Designing a minibinder against a cyanobacterial universal stress protein

An arginine on a helix stands out at this site on a universal stress protein from Cyanobacteriota, bringing a positive charge next to a largely nonpolar strand edge. The binder has 64 residues. Nothing here is measured: every structure and outcome is computed.

Target sequence: MSFHKILVAIDLNEHSDVVFDRALHLAKTDGASMMVMNTVEMPLEDDLLPMSGAGIGADLVLSEDFQATYHKNLQTEIARVRTQLGRYAEKGREKGVSVEFDCQVGDPGRRICQLAKMWDADLVMLGRRGRRGLQEMLLGSVSNYVLHRSPCSVMVVQGVEAS

Starting binder: LSLFENEDKLIDVELKDVFDKSPDGIYTQIFGPLTYKQLKSIAKTFDEESGKEFLEAIEEIANR

The binder's third strand pairs with the target's backbone between Val154 and Val160. Its first helix covers the target's Phe3, Leu26 and Met155, and its Asp20 forms a salt bridge with that arginine, Arg22. Each candidate mutates the current lead, initially the starting binder, and is compared with it. Mutations come in pairs, so individual effects remain inferences.

What happens with Q29K in the third strand and Q38N in the first helix?

Prediction: the modelled interaction gets weaker. Lys29 keeps its backbone bond to the target's Val156 and adds contact with Met137. The shorter Asn38 still touches the target's Phe3 but leaves Ser2, and it bonds to the Met1 backbone while the binder's Thr35 stops doing so. That rearrangement may be the cost.

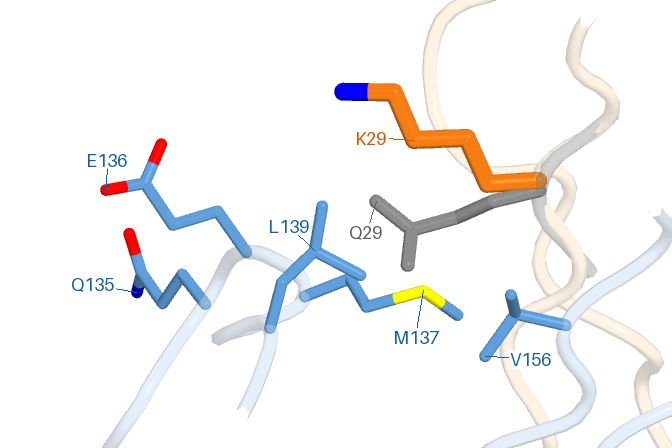
Q29K near the target's Met137 and Val156, with the old side chain gray, the new one orange and target residues blue. Here and below, any dashes link polar atoms that lie close in one sampled model; the description keeps to bonds found in a majority of the models.

How do D24K in a loop and I26W in the third strand fare?

Prediction: this is a poorer predicted binder. Position 24 hardly meets the target either way. Ile26 rests on the target's Val18, whereas tryptophan also spreads over His15 and Val157 through Gly159. Broader contact evidently does not guarantee improvement.

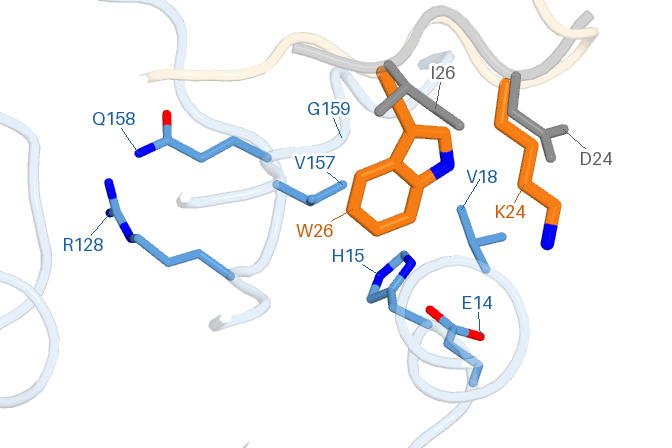
I26W and D24K with the target's His15, Val18 and Val157 through Gly159.

What about Y27F in the third strand with Q38Y in the helix?

Prediction: the pair is expected to hurt badly. In the current lead, Tyr27 bonds to the target's Gln158 backbone and Gln38 lies against Ser2 and Phe3. The candidate cannot be placed reliably, so crowding by the new ring at 38 is only a guess.

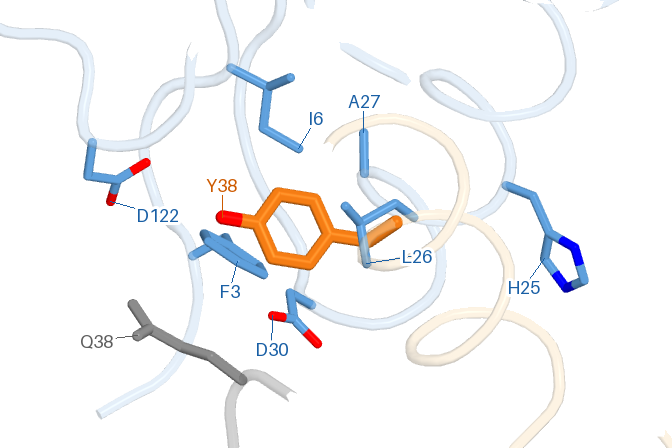
Q38Y laid onto the earlier design's pose, near the target's Phe3, Leu26 and Asp30.

Where do G32N in the third strand and K44L in the helix take the design?

Prediction: the modelled interaction gets much weaker, and the binding mode becomes uncertain. Gly32 only grazes the target's Ser153, as Lys44 does His25 and Thr29. These contacts explain little, though glycine may allow a backbone shape or close approach that asparagine disfavors.

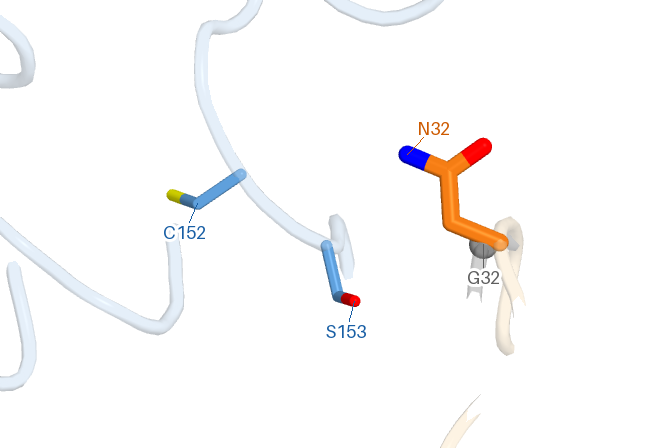
G32N beside the target's Cys152 and Ser153.

What follows from D20R in the second strand and D24F in the nearby loop?

Prediction: the mutations are expected to hurt. Arg20 replaces the salt bridge to the target's Arg22 with a like charge, and neither new residue holds a steady contact. The binder's Gly25 also loses its backbone bond to Val160.

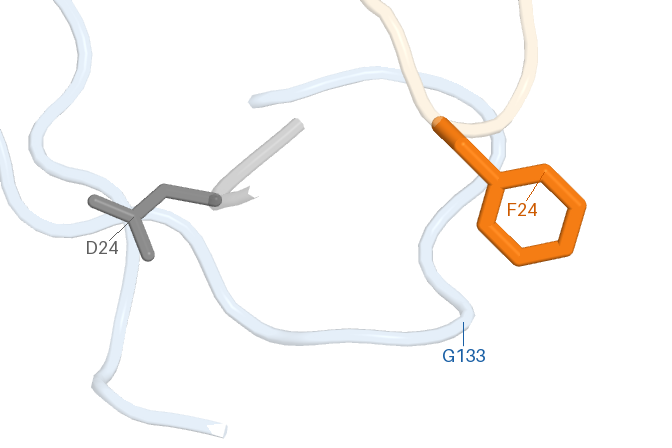
D24F near the target's Gly133, with the old binder laid onto the new pose.

And D20N, combined with S41L in the helix?

Prediction: the result is a poorer predicted binder. Neutral Asn20 also lets go of the target's Arg22. Leu41 touches the target's Asp30 but cannot supply serine's hydrogen bond. Either lost polar pairing could be responsible.

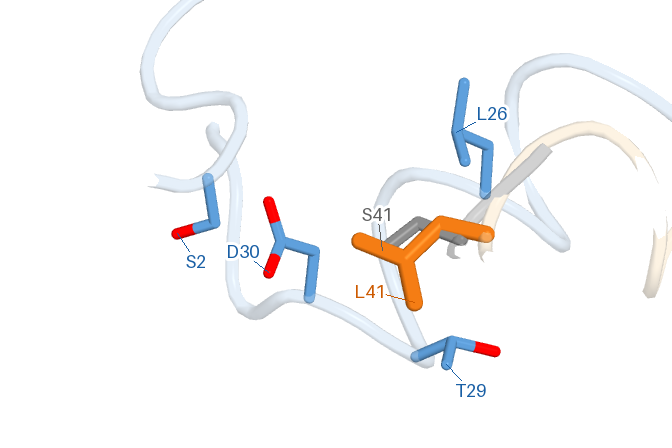
S41L among the target's Leu26, Thr29 and Asp30.

What do D8E in a loop and F31K in the third strand do?

Prediction: the modelled interaction gets stronger, making this the current lead. The longer Glu8 keeps its bond to the target's Met1 backbone and now nestles against that residue. Lys31 preserves the strand pairing with Val154 and the contact with Leu147, while adding a hydrogen bond to the Leu147 backbone. Lysine plausibly suits this spot because it offers both a nonpolar stem and a polar tip.

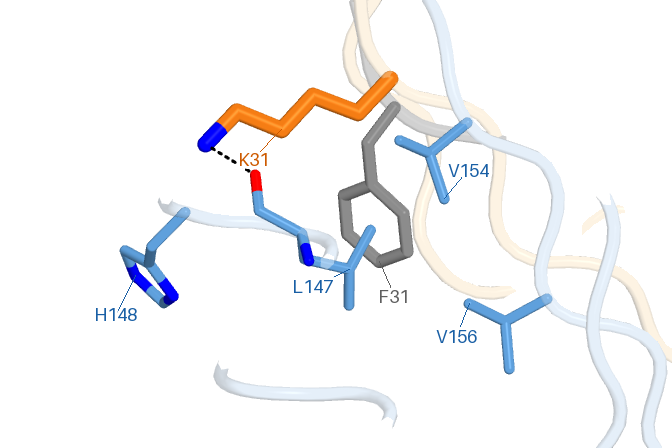
F31K with the target's Leu147, His148, Val154 and Val156.

How does Y27F fare alongside F46L, just beyond the helix?

Prediction: the pair is expected to hurt. Phe27 retains the backbone bond to the target's Gln158, and position 46 only brushes Arg22 before and after. The contacts do not explain the decline.

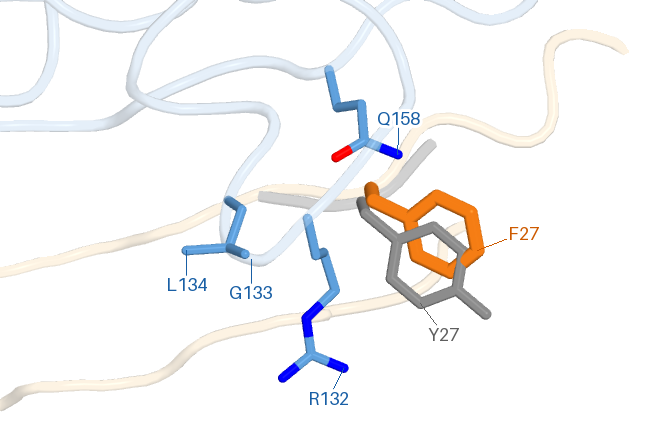
Y27F near the target's Arg132, Leu134 and Gln158.

What if D20R comes with K37R in the helix?

Prediction: the modelled interaction gets weaker. Arg37 meets the target's Ser2 more fully than lysine does, but the salt bridge to Arg22 disappears again. Its loss is common to all these position 20 replacements, suggesting that the negative charge matters.

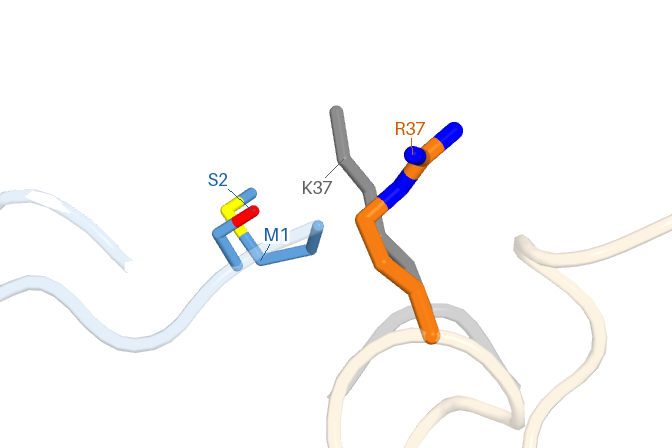
K37R beside the target's Met1 and Ser2.

What comes of F19Y in the second strand and P33K in the third?

Prediction: this is a better predicted binder and becomes the current lead, retaining D8E and F31K. Tyr19 just reaches the target's Val160, where phenylalanine has no steady contact. Lys33 keeps proline's backbone bond to Ser153. Such small contact changes leave the gain unexplained, though removing proline may relax the strand.

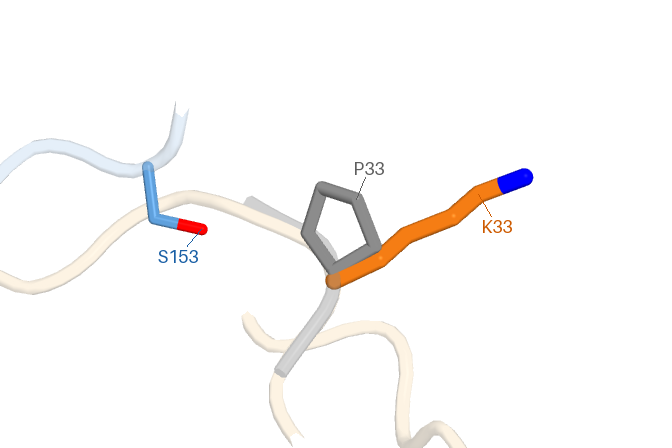
P33K beside the target's Ser153.

How do Q38E and I42L, both in the helix, compare?

Prediction: they are expected to hurt. Glu38 stays against the target's Ser2 and Phe3, but the binder's Glu8 and Thr35 lose their bonds to Met1. Leu42 keeps isoleucine's contacts with Phe3 and Leu26 yet misses Met155, hinting that side-chain shape matters here.

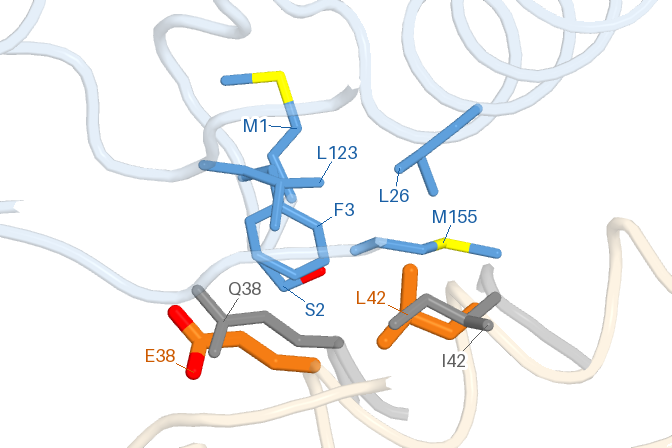
I42L and Q38E with the target's Ser2, Phe3, Leu26 and Met155.

What about S41Q and K44E, also in the helix?

Prediction: the modelled interaction gets weaker. Gln41 preserves the hydrogen bond to the target's Asp30 and adds contact with Thr29, while Glu44 remains peripheral. New contacts also appear around the target's Gln135 to Met137, so the cause is unclear.

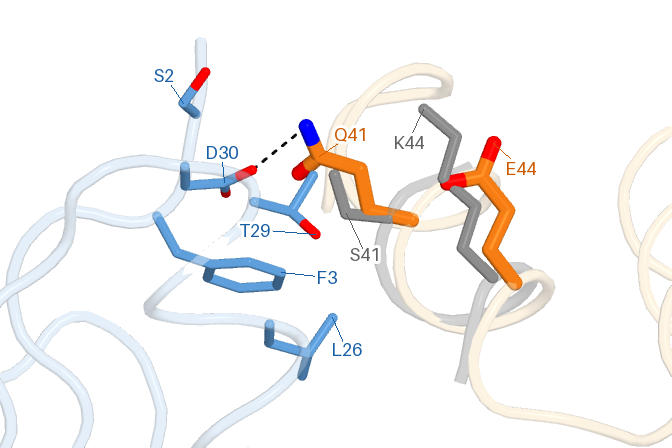
S41Q and K44E near the target's Leu26, Thr29 and Asp30.

What is the effect of I26E and L34V in the third strand?

Prediction: this is a far poorer predicted binder. Glu26 gains a salt bridge to the target's Arg22 but places a charge against nonpolar Val18. The shorter Val34 scarcely reaches Phe3 and Ser153, which leucine covers. Lost hydrophobic packing probably outweighs the new charge pair.

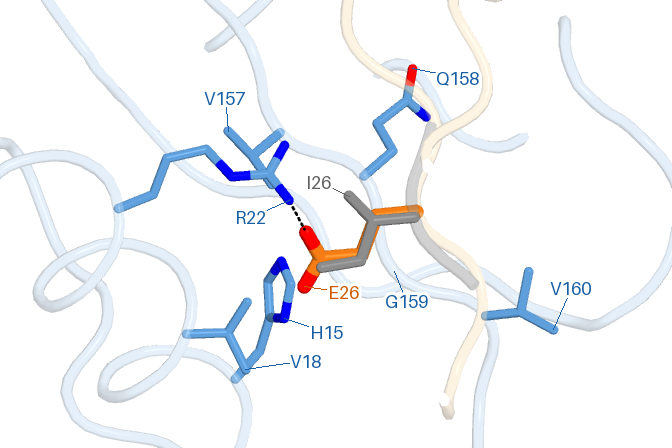
I26E with the target's Val18, Arg22 and Val157.

How does L34F work out with I42D in the helix?

Prediction: the modelled interaction gets much weaker, with no dependable placement of the binder. Leu34 and Ile42 both cover the target's Phe3 in the current lead. Aspartate would bury a charge among Phe3, Leu26 and Met155, a likely penalty, and the larger ring at 34 may add crowding.

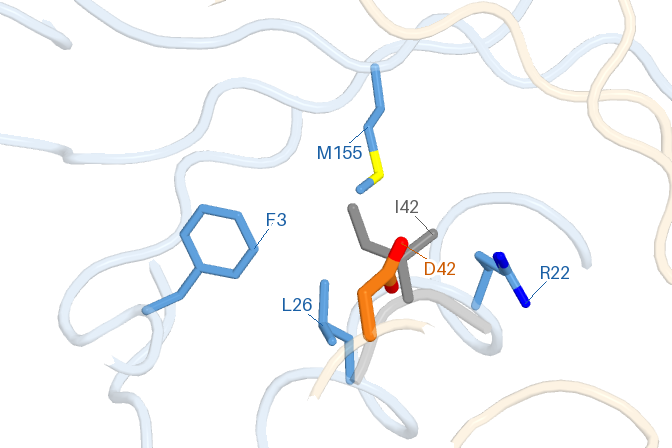
I42D among the target's Phe3, Arg22, Leu26 and Met155.

What happens with Q29E and K31S in the third strand?

Prediction: the modelled interaction is about unchanged, and the current lead stays. Glu29 adds a salt bridge to the target's Arg128, while Ser31 gives up lysine's packing and hydrogen bond at Leu147. Both keep their strand pairing, and the gain and loss may cancel.

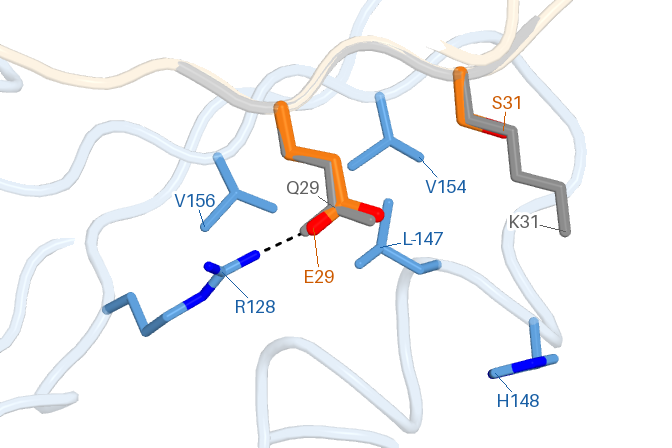
Q29E and K31S with the target's Arg128, Leu147, Val154 and Val156.

And if K44E is paired with I42V?

Prediction: this is a comparable predicted binder, so the current lead remains. Val42, branched near the backbone like isoleucine, still touches the target's Phe3, Leu26 and Met155. Glu44 skims His25 and Thr29 as lysine does. This apparent tolerance points to S41Q as the likelier problem in the earlier pairing.

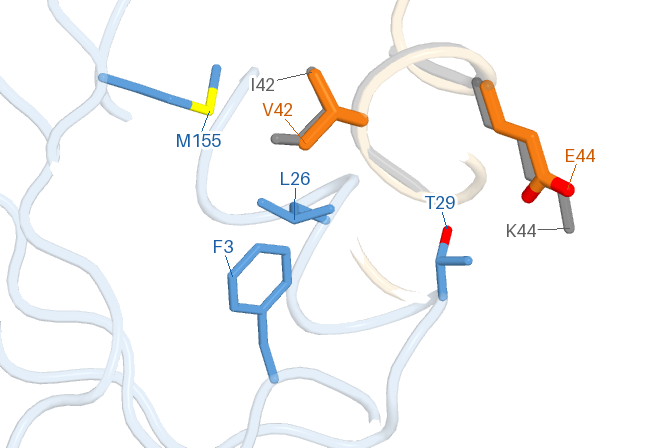
I42V and K44E with the target's Phe3, Leu26, Thr29 and Met155.

What do K31R in the third strand and Q38L in the helix bring?

Prediction: they are expected to hurt severely, and no trustworthy complex emerges. Arginine's broader tip may not fit where Lys31 meets the target's Leu147, and leucine removes Gln38's polar group beside Ser2 and Phe3. Neither can be blamed alone.

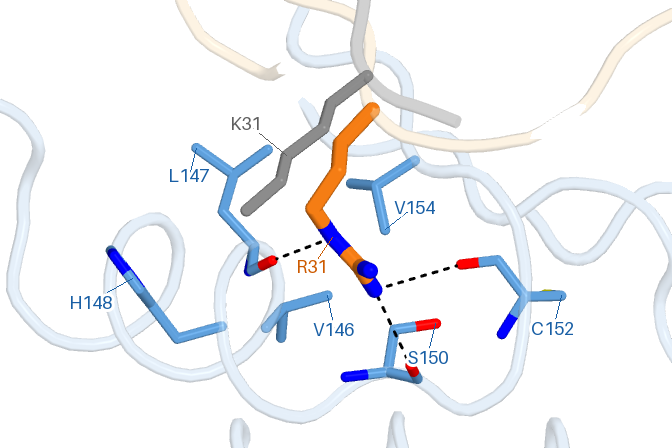
K31R near the target's Leu147, His148 and Val154.

The best design overall carries D8E, F19Y, F31K and P33K. It is a far better predicted binder than the start, with a confidently modelled interface.

Final binder: LSLFENEEKLIDVELKDVYDKSPDGIYTQIKGKLTYKQLKSIAKTFDEESGKEFLEAIEEIANR

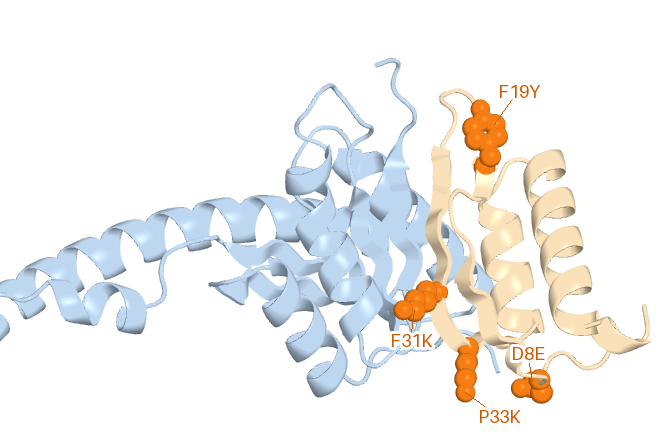
The final complex, with the target pale blue, the binder pale orange and side chains that differ from the start as orange spheres.

The predictions favor a binder strand that pairs with the target's Val154, Val156 and Gln158, with Lys31 reaching Leu147 and a loop glutamate at 8 meeting Met1. They favor nonpolar binder residues over the target's nonpolar patches: Ile26 on Val18, Leu34 on Phe3, and isoleucine or valine at 42 against Phe3, Leu26 and Met155. The preferred polar partners are the binder's Asp20 for Arg22 and Ser41 for Asp30.

The models also favor keeping the binder's Tyr27, Gly32 and Gln38, along with the new Tyr19 and Lys33, although none is tested alone. They argue against removing the negative charge at 20, putting charge at 26 or 42, and assuming that extra contacts mean a better fit.